# A minibinder for a Deinococcus tetratricopeptide repeat protein

The target is a tetratricopeptide repeat protein from Deinococcus.

Target sequence: MKPSLSAAADALHTAEQAWAAGKPQRARPQLEQALDLLTRLRPSQDRDALLARTHLGLHQLSEQAGQQGRSERHLRWGVSYARTAGDGAVRTYAQEMWNRWQSHSRQ

Starting binder: MSEERKRELLEKGEEVFKKYPAYKERAERIVKVGKKRGKSPEEILADLLFFLELIVDIFGGDSEEAEAKRKEDEKYLR

Folding the sequences together gives this model.
Amino acid sequence: MKPSLSAAADALHTAEQAWAAGKPQRARPQLEQALDLLTRLRPSQDRDALLARTHLGLHQLSEQAGQQGRSERHLRWGVSYARTAGDGAVRTYAQEMWNRWQSHSRQ
Amino acid sequence: MSEERKRELLEKGEEVFKKYPAYKERAERIVKVGKKRGKSPEEILADLLFFLELIVDIFGGDSEEAEAKRKEDEKYLR
């Protein structure tokens, strides 16, 4: 498949719908596809917003699966990409997830 | 974060940049975007250090654990 922001956004939207439907097994392949597509695109604030959302989804999946190291790394990648993302809602969401994770992990 | 830890991250980050030029490009982009948004130098440094902490942990060591992290994270190098 030719990489594009549109193709990556479609895969990401599909993953988010599967996650919301309680189907993490269906969400993970779509998040992995979005990640693969996005990493083949030239850097941009739009790409970084989608990368942030994708990593945050993989963080949630990894956290649910008990994969602590992978979960933390995805969260950190997601937060970092969000800081160069063009979408303010993505930046706010990432910061909220980071704050919550730190409050629980420090206990 | 201590001033000693900040210095350590900057030094070790430069070593990682020699091996992985794409991460140097991302660090430069973090600074460029922060400046464009009017962030203070302190806020930009915090964003940069957050990124450096991630890559120094993953790519700055030679241990088996660091190698496993690198293999898992290599798909994010672009």
């Amino acid at each position: 498949m030719k990489p594009s922001l549109s193709a990556a956004a479609d895969a990401l939207h599909t993953a988010e719908q599967a996650w919301a439907a309680g189907k993490p097994q269906r969400a993970r392949p779509q998040l992995e596809q979005a990640l693969d597509l996005l990493t083949r695109l030239r850097p941009s604030q739009d790409r970084d917003a989608l990368l942030a959302r994708t990593h945050l989804g993989l963080h949630q999946l990894s956290e649910q699966a008990g994969q602590q190291g992978r979960s933390e790394r995805h969260l950190r990648w997601g937060v970092s990409y969000a800081r160069t993302a063009g979408d303010g809602a993505v930046r706010t969401y990432a910061q909220e997830m980071w704050n919550r994770w730190q409050s629980h992990s420090r206990q | 974060m201590s001033e000693e830890r900040k210095r350590e991250l900057l030094e070790k980050g430069e070593e990682v940049f020699k091996k992985y030029p794409a991460y140097k490009e991302r660090a430069e982009r973090i600074v460029k975007v922060g400046k464009k948004r009017g962030k203070s130098p302190e806020e930009i440094l915090a964003d940069l250090l957050f990124f450096l902490e991630l890559i120094v942990d993953i790519f700055g060591g030679d241990s088996e654990e660091a190698e496993a992290k690198r293999k898992e994270d290599e798909k994010y190098l672009r």

All structures here are computer models, and every effect on binding is predicted from them rather than measured.

## The binder's middle helices and its tail

Round 1, R37H with R78H: binding is predicted to hold steady versus the starting design, which remains the current lead. The binder's R37, on helix 2, hydrogen bonds to the target's Q45 and to the backbone of R83 and A85, but lies against the like-charged R91. Histidine keeps the Q45 bond and the R91 packing, and shedding the repulsion may offset its loss of the backbone bonds. At the binder's tail, residue 78 bonds to the target's R47 through its own backbone, which histidine does too.

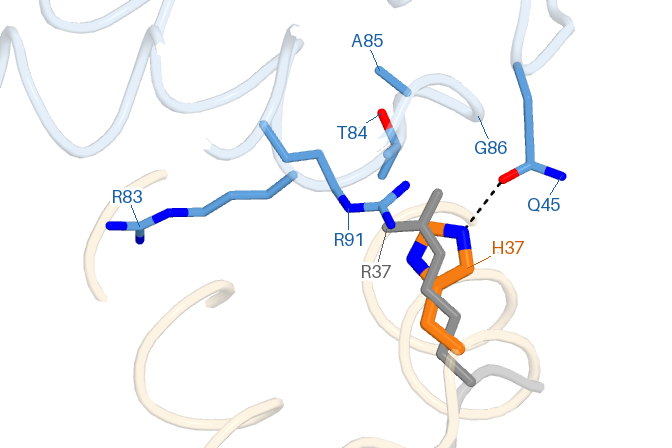
R37H near the target's Q45, R83, A85 and R91, with the old side chain gray, the new one orange and target residues blue. These views use one predicted model apiece and draw its polar contacts as dashes; some don't hold up in repeat predictions, and the text doesn't count them.

In round 2, F51Y with L54Y is predicted to be unfavorable for binding. Both positions lie on the binder's helix 3 and pack against the target's W77, with L54 also meeting R76. The tyrosines keep these contacts, and Y54 extends to the target's R73, so lost packing is not the explanation. Neither new hydroxyl finds a hydrogen bond to the target, and partly burying one could be costly, though I can't say which substitution is responsible.

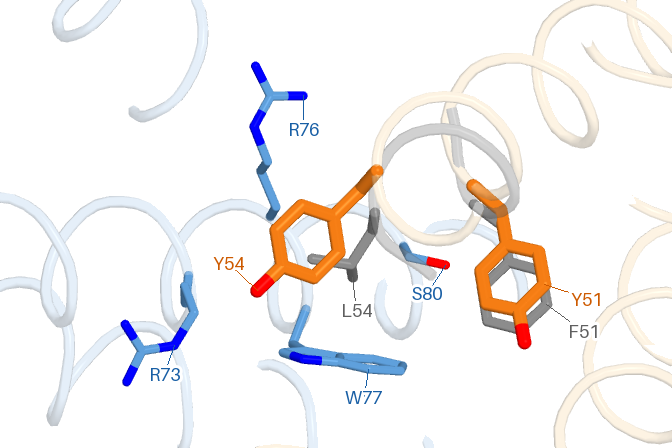
F51Y and L54Y beside the target's R73, R76, W77 and S80.

Next to the current lead, round 3's F50Y and L54A variant is predicted to bind much worse. In the lead, the binder's F50 nestles among the target's R76, V79, S80, R83 and W98. The variant cannot be placed reliably on the target, so there are no new contacts to read. Adding a hydroxyl at this site while trimming the nearby leucine plausibly spoils the fit of helix 3.

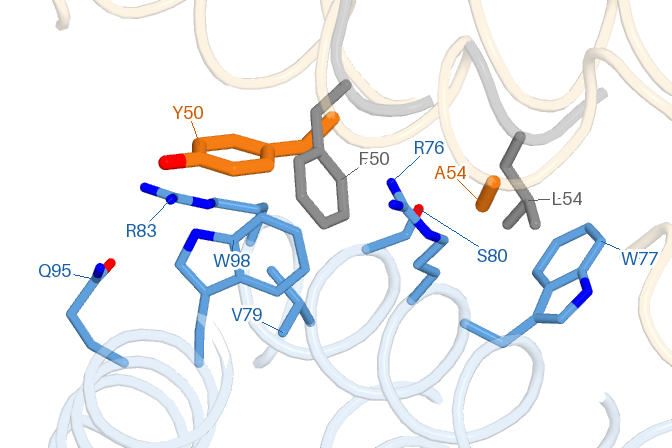
F50Y and L54A with the target's R76, W77, V79, S80, R83 and W98.

Round 4, F50V with K75L: predicted binding deteriorates sharply. Valine reaches only V79 in the target pocket that the phenyl ring filled. On the binder's helix 4, K75 gives up a salt bridge to the target's E32, and leucine merely grazes T39. That bridge also disappears in round 1 with no clear penalty, so I suspect the underfilled pocket, although the two changes are not separated.

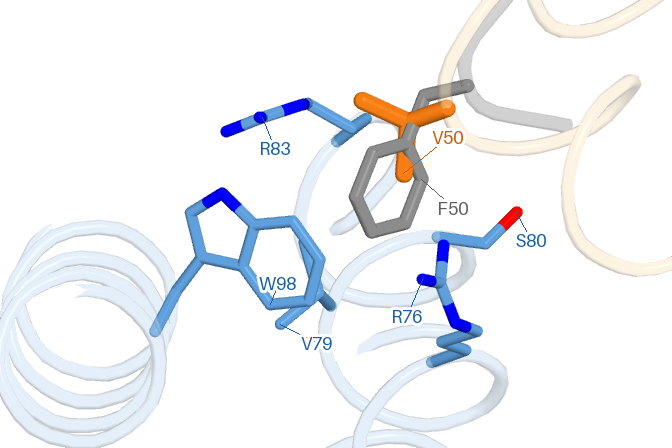
F50V among the target's R76, V79, S80, R83 and W98.

In round 5, I58S is neutral for predicted binding, and the starting design stays in front. The isoleucine, on the binder's helix 3, packs against the target's R73, whereas serine hydrogen bonds to it. Arginine offers both a greasy stem and a polar tip, so one kind of contact can apparently stand in for the other here.

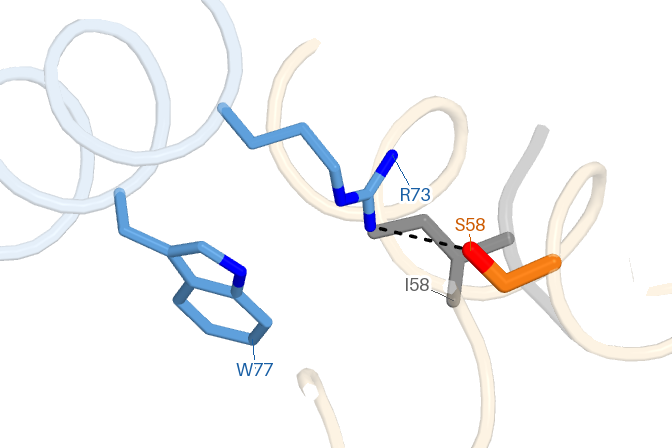
I58S next to the target's R73 and W77.

## Around the target's R73

Next to the current lead, round 6's K69R and D73W variant is predicted to bind better, and it becomes the new lead. Both substitutions are on the binder's helix 4. Its D73 makes a salt bridge to the target's R73 and a hydrogen bond to W77. Tryptophan trades these for broad packing across the target's R70, R73, H74 and W77, a surface well suited to a large flat ring.

The binder's R69 packs on the target's R73 as the lysine did, now with like charges close together. That target arginine also finds a new salt-bridge partner in the binder's D57 and gains packing from L54. The tryptophan looks the likelier source of the gain, but the evidence covers only the pair.

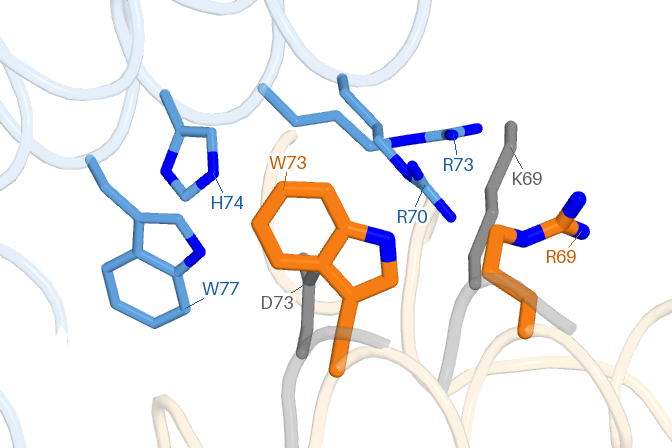
K69R and D73W against the target's R70, R73, H74 and W77.

Round 7, F50Y with W73F: binding is predicted to deteriorate markedly versus the new lead. The binder's Y50 touches the same target residues as the phenylalanine, while the smaller ring at binder position 73 no longer reaches the target's R70. The binder's D57 and L54 also lose their hold on the target's R73. Both variants containing F50Y fare badly, which suggests the pocket dislikes a hydroxyl, but each carries a second substitution.

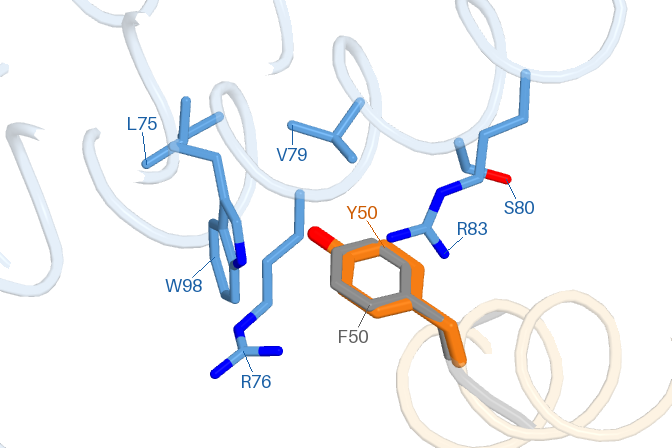
F50Y within reach of the target's R76, V79, S80, R83 and W98.

In round 8, D57R is predicted to be unfavorable for binding. Reversing this charge on the binder's helix 3 removes the salt bridge to the target's R73. The arginine pairs with the target's E72 instead, but sits close to its R76, and the binder's L54 slips off R73. An acid seems the better match for so arginine-rich a stretch of the target.

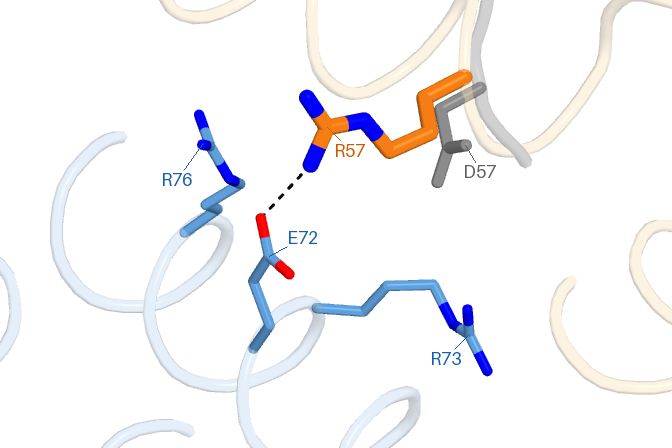
D57R near the target's E72, R73 and R76.

## Helix 2 and the target's D48

Next to the current lead, round 9's R26K and R29E variant is predicted to bind far worse. Both arginines, on the binder's helix 2, form salt bridges to the target's D48. R26 also hydrogen bonds to the target's S80 and T84 and packs on Y81, while R29 rests on P43 and S44. No dependable bound arrangement emerges for the variant. Lysine cannot reproduce arginine's spread of hydrogen bonds, and glutamate would bring negative charge toward D48, so either could contribute.

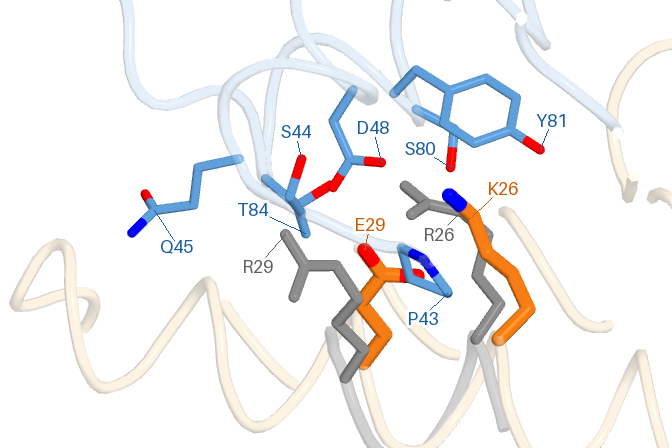
R26K and R29E, overlaid on the earlier design's pose, with the target's P43, S44, D48, S80, Y81 and T84.

Round 10, R26W with L77K: predicted binding again deteriorates steeply. The position of the binder on the target is once more uncertain. The binder's L77, on helix 4, only brushes the target's T39 in the lead, so my suspicion falls on R26W. Tryptophan has no charge to offer the target's D48 and is a bulky fit for this polar site.

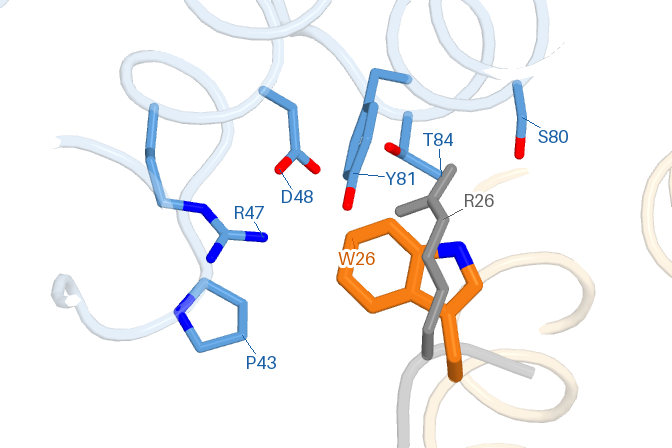
R26W near the target's D48, S80, Y81 and T84.

## Around the target's W77

In round 11, F51Q is unfavorable for predicted binding. The binder's F51 packs on the target's W77. Glutamine still touches that ring and adds a hydrogen bond to the target's S80, yet this apparently fails to pay for the lost nonpolar surface. Taken with round 2, it suggests that position 51 prefers a wholly hydrophobic side chain.

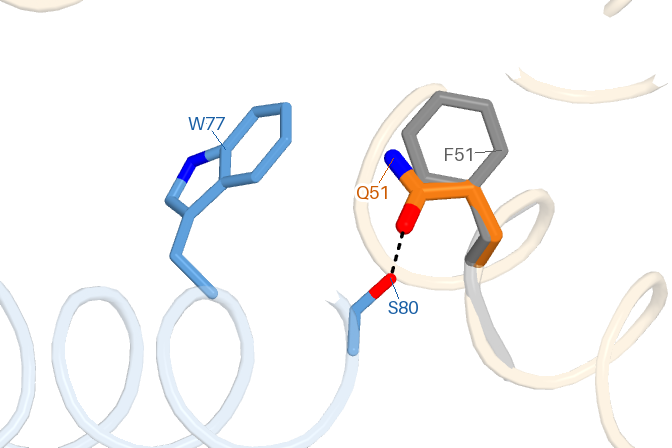
F51Q beside the target's W77 and S80.

Next to the current lead, round 12's Y23L variant is predicted to bind better, and it takes over as lead, keeping K69R and D73W. The tyrosine, on the binder's helix 2, packs on the target's W77, whereas leucine makes only glancing contact. Elsewhere, the binder's R26 gains packing on the target's T84, and its I55 leaves W77. These contacts don't readily explain the gain, though a smaller side chain may let the helices settle more comfortably.

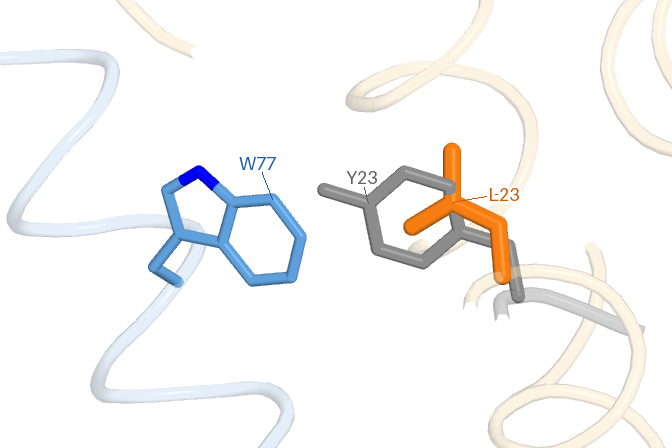
Y23L alongside the target's W77.

Round 13, L54M: binding is predicted to hold steady, so the leucine stays. Methionine preserves the packing on the target's R76 and W77 and lets go of R73. A flexible hydrophobic side chain of similar size appears to cover what matters at this position.

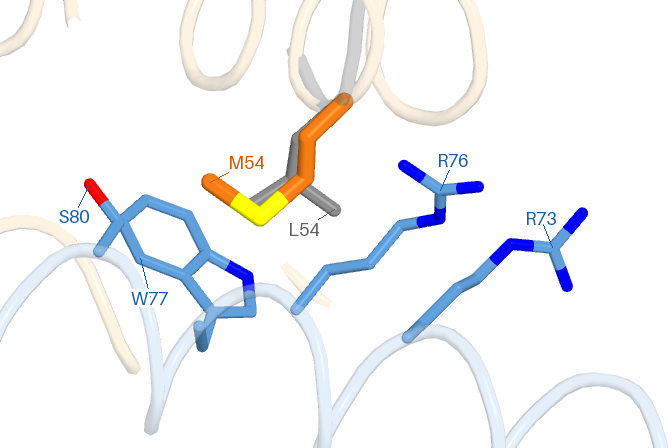
L54M with the target's R73, R76, W77 and S80.

In round 14, R69K with W73D is predicted to be unfavorable for binding. This undoes round 6 while keeping the binder's L23. The aspartate recovers its salt bridge to the target's R73 and its hydrogen bond to W77, and the lysine still packs on R73. The tryptophan's broad coverage is gone, however, and the binder's F51 and L54 lose packing as well. The comparison supports the R69 and W73 pair a second time, still without separating them.

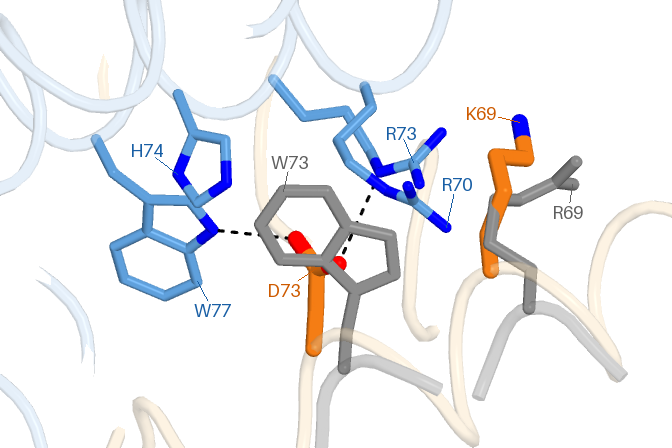
R69K and W73D facing the target's R70, R73, H74 and W77.

Next to the current lead, round 15's R69K and Y76S variant is predicted to bind worse. Lysine sits against the target's R73 much as arginine does. The larger change is at the binder's Y76, on helix 4, whose ring packs on the target's L35, H55 and H74. Serine leaves all of that uncovered and scarcely reaches T39. Losing the ring is the natural explanation, though R69K may share the cost.

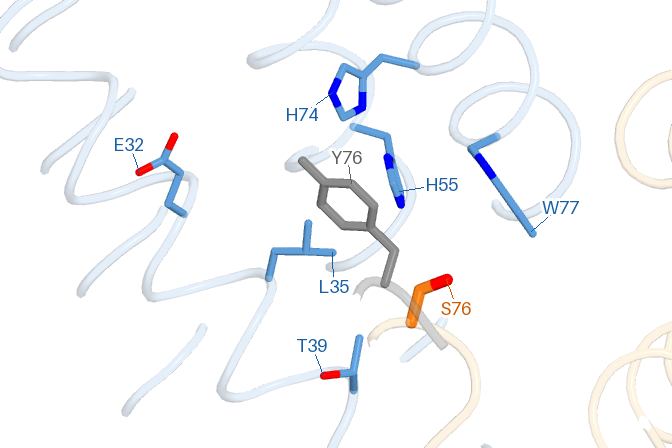
Y76S amid the target's L35, T39, H55 and H74.

## Charged side chains along the interface

Round 16, V33I with R37Q: predicted binding holds steady, and neither substitution is kept. On the binder's helix 2, isoleucine retains valine's packing on the target's T84 and extends to Q45. Of the arginine's contacts, glutamine keeps only the hydrogen bond to the target's R83 backbone, but it also escapes the repulsion from R91. As in round 1, the binder's R37 seems replaceable despite its extensive bonding.

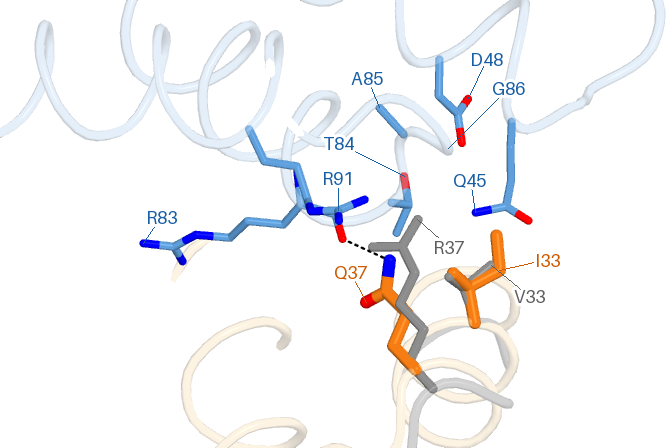
V33I and R37Q near the target's Q45, R83, T84, A85 and R91.

In round 17, R29Q with L54F is predicted to be neutral for binding, leaving the lead unchanged. The binder's Q29 replaces the salt bridge to the target's D48 with a hydrogen bond, staying on P43 but leaving S44. Its F54 keeps the target's R76 and W77 and exchanges R73 for S80. Unless the effects cancel, position 29 can do without a positive charge and position 54 has room for a ring. The trouble in round 2 may therefore lie with the hydroxyls more than with bulk.

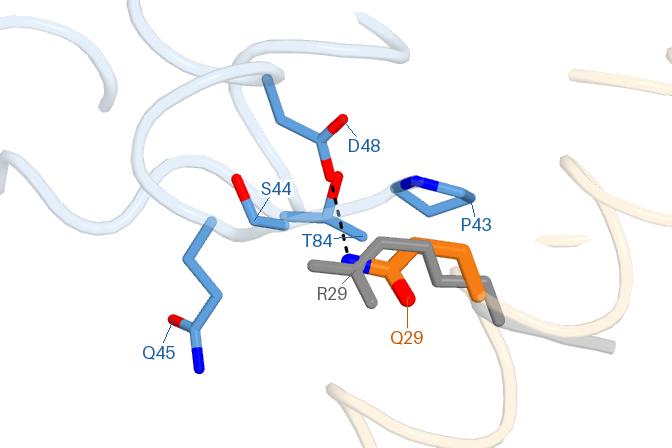
R29Q beside the target's P43, S44 and D48.

Next to the current lead, round 18's D47E variant is predicted to bind about equally well, and the aspartate is retained. D47, on the binder's helix 3, forms a salt bridge with the target's R83. The longer glutamate packs against that arginine without the bridge. The exact geometry of this pairing seems to matter little while an acid stays nearby.

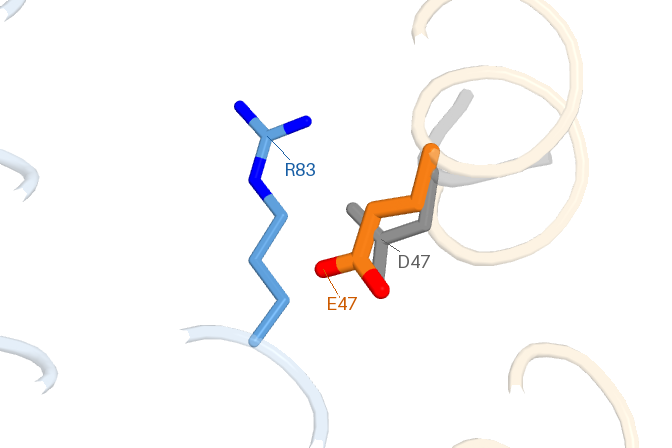
D47E next to the target's R83.

Round 19, E72D: binding is predicted to hold steady, and the glutamate stays. Either acid at this position on the binder's helix 4 forms a salt bridge to the target's R70. The long, flexible arginine can presumably accommodate the shorter partner.

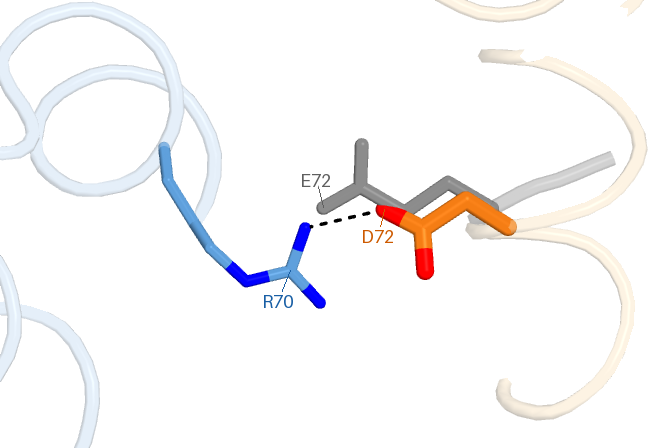
E72D next to the target's R70.

## What the target wants from a binder

The best design overall is the lead from round 12, carrying Y23L, K69R and D73W. It is predicted to bind far better than the starting design, and its interface is modelled with confidence.

Final binder: MSEERKRELLEKGEEVFKKYPALKERAERIVKVGKKRGKSPEEILADLLFFLELIVDIFGGDSEEAEARRKEWEKYLR

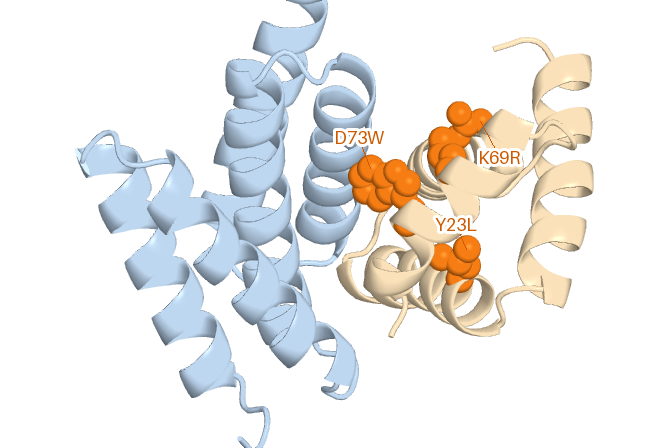
The final complex, with the target pale blue, the binder pale orange and the side chains that differ from the start as orange spheres.

The predictions favor hydrophobic and aromatic cover of the target helix running from R70 to T84. On the binder, that means phenylalanine at 50 in the pocket by the target's V79 and W98, and another at 51 against the target's W77. Binder position 54 accepts leucine, methionine or apparently phenylalanine, and leucine is preferred to tyrosine at 23. On helix 4, the models favor W73 together with R69, and a ring at 76 against the target's L35, H55 and H74.

Among polar contacts, the predictions favor keeping the binder's R26 on the target's D48, S80 and T84, and an acid at binder position 57 facing the target's R73. The case for F50, R26 and Y76 rests on paired substitutions and is correspondingly less certain. Binder positions 33, 37, 47, 58, 72 and 78 tolerate the changes tried, as does glutamine at 29.

The models argue against polar groups at binder positions 50 and 51, small side chains at 50, 54 or 76, positive charge at 57, and probably negative charge at 29. On this surface, a new hydrogen bond or salt bridge is often predicted to be a poor exchange for a well-packed ring.